Interviewer: Which surface of the target does the binder cover?

Designer: A largely hydrophobic, mostly helical face of a bacterial thiol-disulfide oxidoreductase, with some adjoining loops. The binder is a 68-residue miniprotein with three helices. Every structure and binding outcome we discuss is computed, not measured.

Interviewer: The target sequence is: MKPLLLFDGYCLLCQASVHFILKYERDDSLQFAPLHAEISQKILSEHGLDSNYVDSLVFYNGKECLVKSDAALMAASYLKLPWSILKFLSVLPKFLRDPVYDWIAKNRYRWFGKDTSCLLPTPELENRFHQD

The starting binder is: LKFFKKFFRRFKRYRYYFRRYYLSYRILRENGGSLSSAEYERQKRRMEEAFDKMIKSSFFIHFFFFFL

Co-folded model of the target and the binder:
Amino acid sequence: MKPLLLFDGYCLLCQASVHFILKYERDDSLQFAPLHAEISQKILSEHGLDSNYVDSLVFYNGKECLVKSDAALMAASYLKLPWSILKFLSVLPKFLRDPVYDWIAKNRYRWFGKDTSCLLPTPELENRFHQD
Amino acid sequence: LKFFKKFFRRFKRYRYYFRRYYLSYRILRENGGSLSSAEYERQKRRMEEAFDKMIKSSFFIHFFFFFL
């Protein structure tokens, strides 16, 4: 199955990150879904996460869910150079990467704002998204 | 000290262009169906220009915030 990136649809920074991925991706392998969508909630509950999880990006490859910096670095591996070199940060231990991720995630709404509605892509990219 | 000054300057630029990006994106999302074809393309171009400037102005800042 195609890999699926679950993102916070109300977070403006997260929407910009999805836009970045769509702009700099090597190919159209990735699919996207908001974390609050039905498909996302089902995937999260099947893998031991709260069905209302919104603490981070989640990368689903059809078998396991990666969260926080693991998800972000996996998503970066789908990008064109030079952006794909960010995947090499995975050599850092998770206990070093995730606190930085958590600090940013904790402040994302304060720094960049929150929308009252789920953010959607441009119309030409709607076939990349699972919105239920 | 010099690192922190450079970081905050880049962070301010990143947030400035992020705000401009978001405004154009919101116009397209909320009013896209009511915009003329020319206005739609103008707002889309403005959105992409702001996004490109956001990325160019702070490569490392975007890295720290990209993954959310």

Each step mutates the running best and is judged against it. Is the combination R29V, F51L and D52N bad news for binding?

Designer: Yes, predicted binding suffers, and the variant has no reliable placement on the target. Previously, Arg29 in the binder's first helix touched target Leu119. In the second helix, Phe51 lay against target His19, Phe20 and Lys23, and Asp52 formed a salt bridge with that lysine. Losing an aromatic ring and a charge pair could both hurt, but their effects can't be separated here.

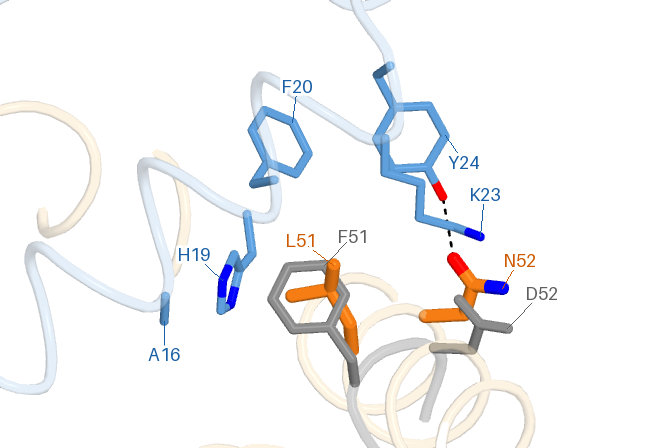
F51L and D52N near target Ala16, His19, Phe20, Lys23 and Tyr24, with old side chains gray, new ones orange and target residues blue. These views use one predicted model apiece and draw its polar contacts as dashes; the text follows the consensus of the predictions, so the two can differ.

Interviewer: What's the binding outcome of R15K?

Designer: No meaningful shift is predicted. Lysine leans on target Phe112 from the first helix just as arginine did, so either long, positive side chain seems to serve. The start remains the running best.

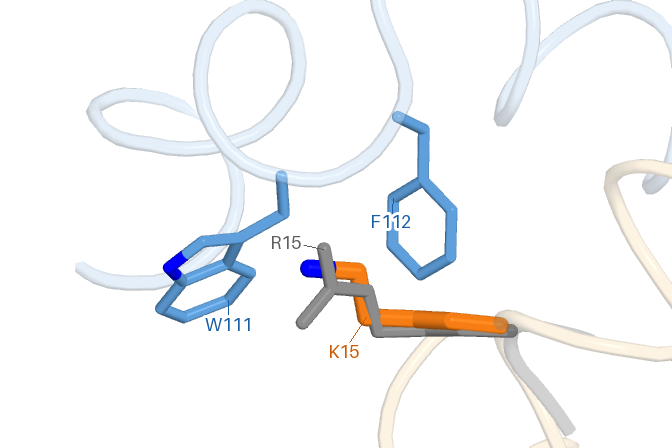
R15K beside target Trp111 and Phe112.

Interviewer: Does F18L leave binding unchanged?

Designer: Yes, essentially unchanged in the prediction. Phe18, in the first helix, touched target Leu12, Leu13, Ala16 and Phe112, while leucine keeps only Phe112. Binder Tyr14 now reaches Leu13 and binder Phe11 reaches Phe112, which may compensate. The mutation isn't kept.

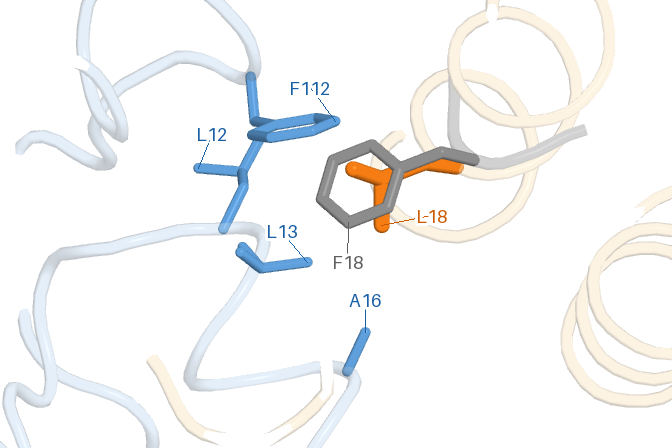
F18L among target Leu12, Leu13, Ala16 and Phe112.

Interviewer: Which direction does affinity move with F66I?

Designer: Nowhere much; predicted affinity stays put, and so does the running best. This third-helix position keeps its backbone hydrogen bond to target Ser17 and its contact with Phe20, but no longer reaches Ile21 or Leu79. The ring's extra reach appears dispensable in this design.

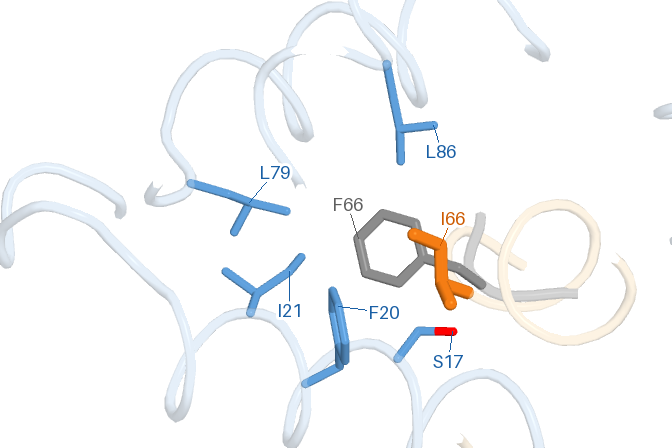
F66I with target Ser17, Phe20, Ile21, Leu79 and Leu86.

Interviewer: Describe the change in predicted affinity from F59P, F67L and L68V.

Designer: Predicted affinity rises, and this becomes the running best. In the binder's tail, Phe67 touched target Ala72, Ala76 and Leu86, with a backbone hydrogen bond to Tyr101. Leu67 keeps the alanines, trades Leu86 for Ile21, Leu57 and Ala75, and bonds through its backbone to Ser17 instead.

Val68 preserves the old leucine's contacts with target Leu13, Tyr101, Ile104 and Ala105. In the third helix, Pro59 only grazes target Trp83, where phenylalanine had rested, while binder His62 and Phe66 now reach it. Smaller side chains may let the tail settle better, though no single mutation can take the credit.

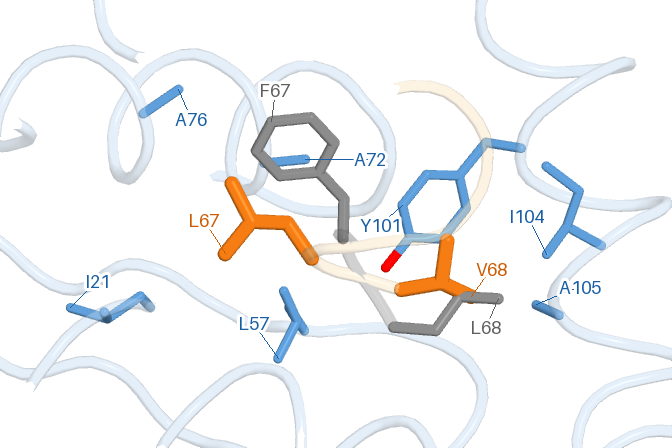
F67L and L68V with target Ile21, Leu57, Ala72, Ala76, Tyr101, Ile104 and Ala105.

Interviewer: Is the set R15W, F18W and F63V bad news for binding?

Designer: Yes, modelled binding weakens, so we leave it behind. Trp15 touches target Trp111 and Phe112 but loses the hydrogen bond that arginine makes to Trp111's backbone in the running best. Trp18 loses target Leu13, while Val63 retains Trp83 and Leu86. Binder Phe11 and Tyr14 also lose their aromatic partners, so the bulky tryptophans may crowd the first helix.

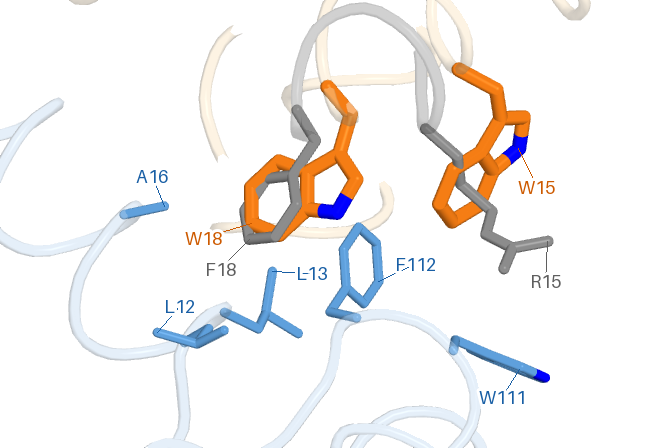
F18W and R15W near target Leu12, Leu13, Ala16, Trp111 and Phe112.

Interviewer: What's the binding outcome of Y22R, Y25R and M47Q?

Designer: A predicted reduction, and none is kept. In the first helix, Arg22 still touches target Leu12 but lacks the tyrosine's hydrogen bond to Asp115. Arg25 exchanges contact with target Leu119 for a hydrogen bond to Gln15. In the second helix, Gln47 hardly meets target His19, which methionine did. More polar side chains may suit these partly greasy spots poorly.

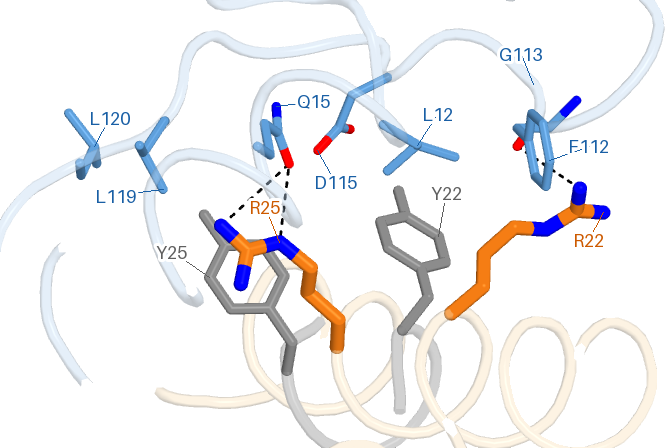
Y22R and Y25R with target Leu12, Gln15, Phe112, Gly113, Asp115, Leu119 and Leu120.

Interviewer: Do Y21L, Y22W and F64W leave binding unchanged?

Designer: No, predicted binding goes down sharply, with no dependable pose left to inspect. In the running best, which stands, binder Tyr21 covers target Ala16 and His19 and hydrogen-bonds to the histidine. Binder Tyr22 bonds to target Asp115, and Phe64 rests on target Val100 and Ile104. Both tyrosine hydroxyls go and two rings grow, so several causes are plausible.

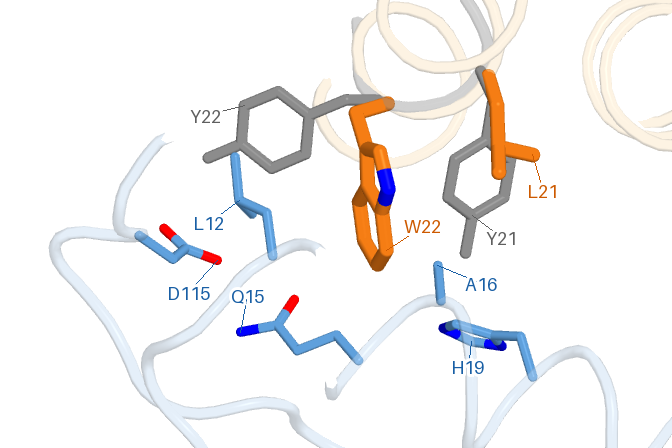
Y22W and Y21L near target Leu12, Gln15, Ala16, His19 and Asp115.

Interviewer: Which direction does affinity move with Y22F, E48V and V68Y?

Designer: Steeply downward in the prediction, again without a trustworthy complex, so these are dropped. Phe22 lacks the hydroxyl for target Asp115. Val48, in the second helix, can't replace glutamate's hydrogen bond to target His19 or its salt bridge with Lys23. Tyr68 may be too large for valine's niche by target Tyr101 and Ile104. Any of these could contribute.

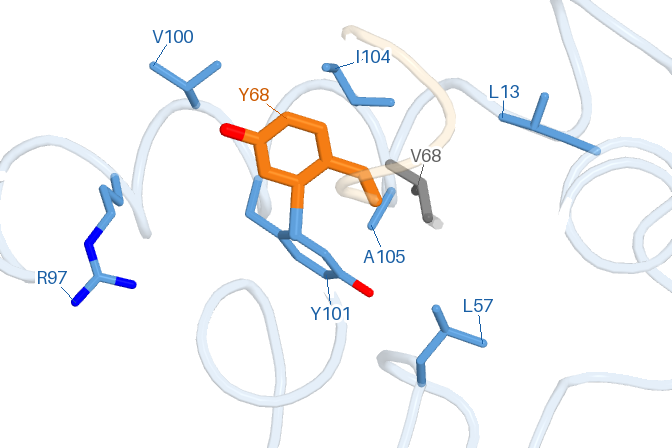
V68Y among target Leu13, Leu57, Arg97, Val100, Tyr101, Ile104 and Ala105.

Interviewer: Describe the change in predicted affinity from Y21I.

Designer: Predicted affinity falls a long way, and no convincing pose emerges. We keep the tyrosine, whose importance this lone mutation isolates. Isoleucine is shorter, branches near the backbone and has no hydrogen-bonding side chain, so it probably can't cover target Ala16 and His19 as the ring does.

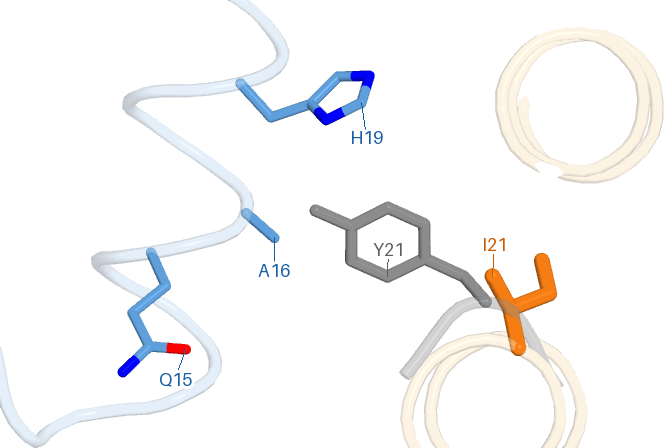
Y21I, laid onto the earlier design's pose, with target Gln15, Ala16 and His19.

Interviewer: Is F51Y bad news for binding?

Designer: Yes, computed binding suffers, so phenylalanine stays. Tyrosine retains target His19, Phe20 and Lys23, reaches Ala16, and adds hydrogen bonds to the backbone of Ala16 and Phe20. Those contacts don't explain the decline. Perhaps burying a hydroxyl against an already hydrogen-bonded helix costs more than it returns.

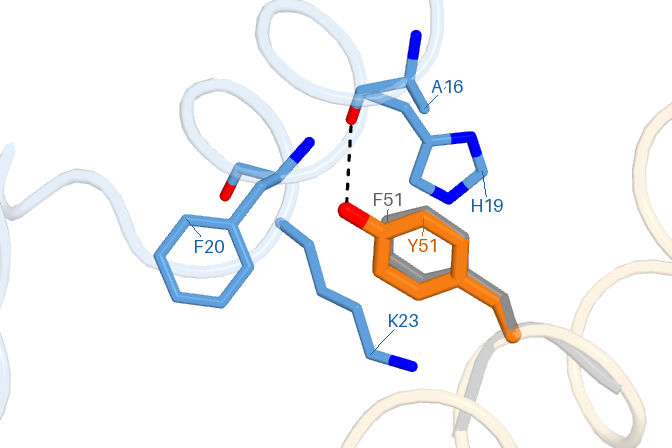
F51Y against target Ala16, His19, Phe20 and Lys23.

Interviewer: What's the binding outcome of R15E, Y21N and F64N?

Designer: A reduction is predicted, and the running best holds. Glu15 still touches target Phe112 but loses the backbone bond to Trp111, which binder Arg19 picks up. Asn21 has no lasting target contact, and Asn64 leaves target Val100 and Ile104, only brushing Ser17 and Phe20. Binder Glu48 also loses target His19 and Lys23. Small polar residues seem poor substitutes for these rings, though the blame may be shared.

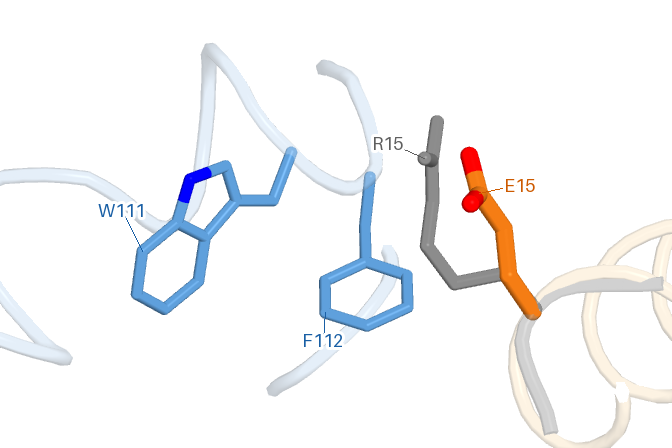
R15E beside target Trp111 and Phe112.

Interviewer: Does I55W leave binding unchanged?

Designer: Yes, about the same in the model, so it isn't adopted. From the second helix, tryptophan keeps isoleucine's contacts with target Phe20 and Trp83 and adds Tyr24. Binder His62 and Phe66 lose Trp83, however, so the larger ring may merely redistribute the packing.

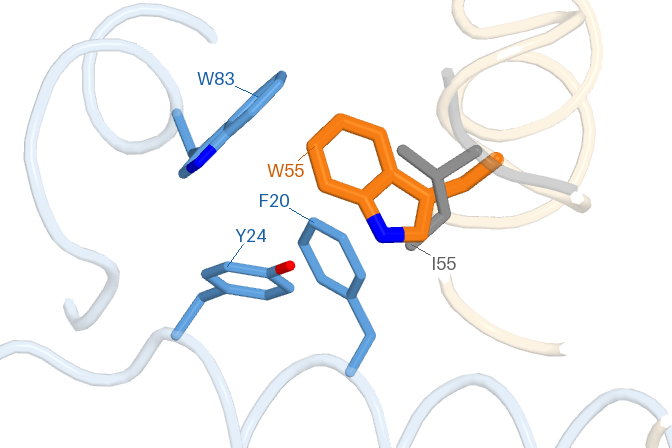
I55W with target Phe20, Tyr24 and Trp83.

Interviewer: Which direction does affinity move with F51N, F66L and L67I?

Designer: Far downward, by prediction, with no credible placement, and we discard them. Asn51 removes the ring lying against target His19, Phe20 and Lys23. Leu66 shrinks a side chain that spanned target Phe20, Leu79, Trp83 and Leu86, and Ile67 changes the branching beside target Ala72 and Ala76. I suspect position 51, since tyrosine alone hurt there, but this step can't establish that.

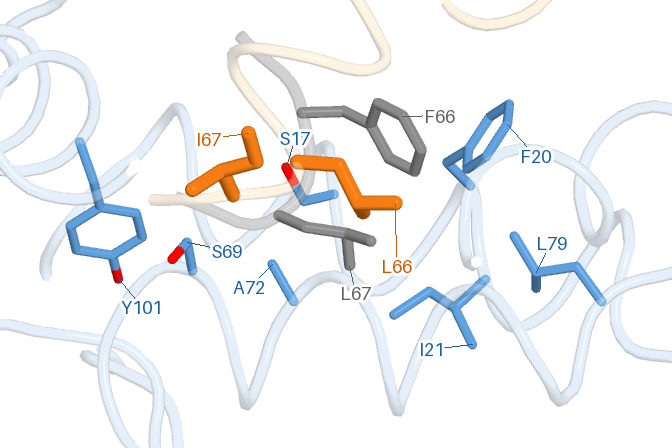
L67I and F66L with target Ser17, Phe20, Ile21, Ser69, Ala72, Leu79 and Tyr101.

Interviewer: Describe the change in predicted affinity from F18L on the current running best.

Designer: Predicted affinity rises greatly, making this the new running best. Leucine keeps target Leu12 and Phe112 and releases Leu13 and Ala16. As before, binder Tyr14 reaches Leu13, Phe11 reaches Phe112, and Tyr22 settles against target Asp115. Binder Tyr21 loses its hydrogen bond to target His19, suggesting its ring matters more than that bond.

The same mutation was neutral before F59P, F67L and L68V, so its value appears to depend on that background. The smaller residue may let the first helix and tail fit together, although the contacts alone don't account for so large a gain.

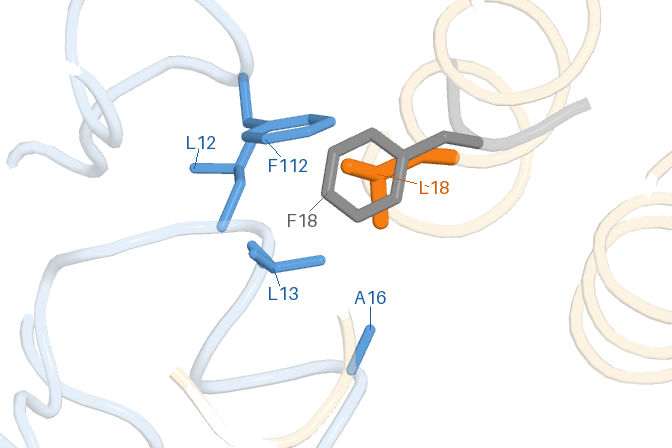
F18L among target Leu12, Leu13, Ala16 and Phe112.

Interviewer: Is R26K bad news for binding?

Designer: Yes, predicted binding suffers, and arginine stays. Neither residue holds a steady target contact from this first-helix position. Binder Arg29 gains a hydrogen bond to target Ser117, but the contacts don't explain the loss.

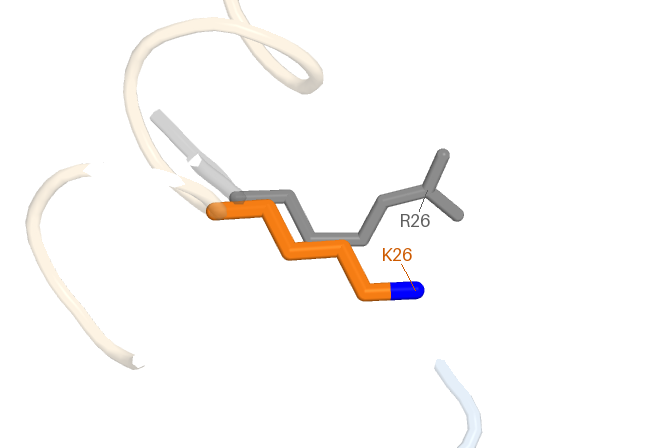
R26K, with no target residue close enough to be drawn.

Interviewer: Which design comes out best overall?

Designer: The one carrying F18L, F59P, F67L and L68V, with a confidently modelled interface and far better predicted binding than the start.

Its sequence is: LKFFKKFFRRFKRYRYYLRRYYLSYRILRENGGSLSSAEYERQKRRMEEAFDKMIKSSPFIHFFFFLV

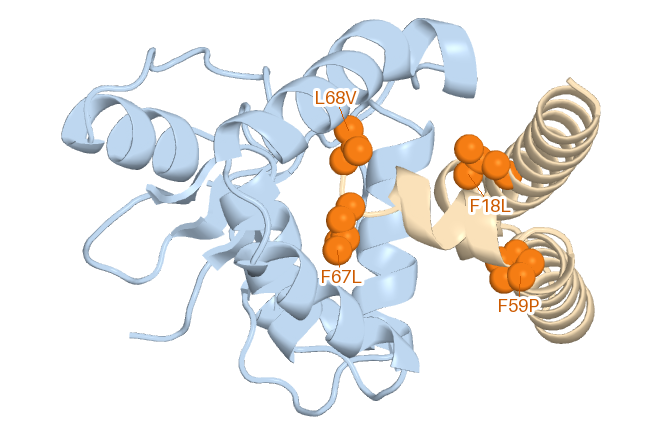
The whole final complex, with the target pale blue, the binder pale orange and side chains that differ from the start as orange spheres.

Interviewer: What does this target want from a binder?

Designer: The predictions favor broad hydrophobic coverage with well-matched side-chain sizes. Binder Tyr21 and Phe51 have the clearest support, as rings against target Ala16 and His19, with Phe51 also covering Phe20. Aromatics at binder positions 11, 14 and 65 gather around target Trp111 and Phe112, and Phe64 covers target Val100 and Ile104. Leucine is favored at 18 once Pro59, Leu67 and Val68 are present, with that compact tail fitting by target Ala72, Ala76 and Ile104.

The best model also keeps polar partners: binder Glu48 and Asp52 for target Lys23, and Tyr22 and Arg29 for target Asp115, though these were only changed in groups. Lysine at 15, isoleucine at 66 and tryptophan at 55 were each tolerated where tried.

The predictions argue against replacing Tyr21 with smaller residues, adding a hydroxyl at 51, or swapping Arg26 for lysine. Less certainly, they discourage large rings at 18 and 68. Extra contacts alone are no promise of better predicted binding.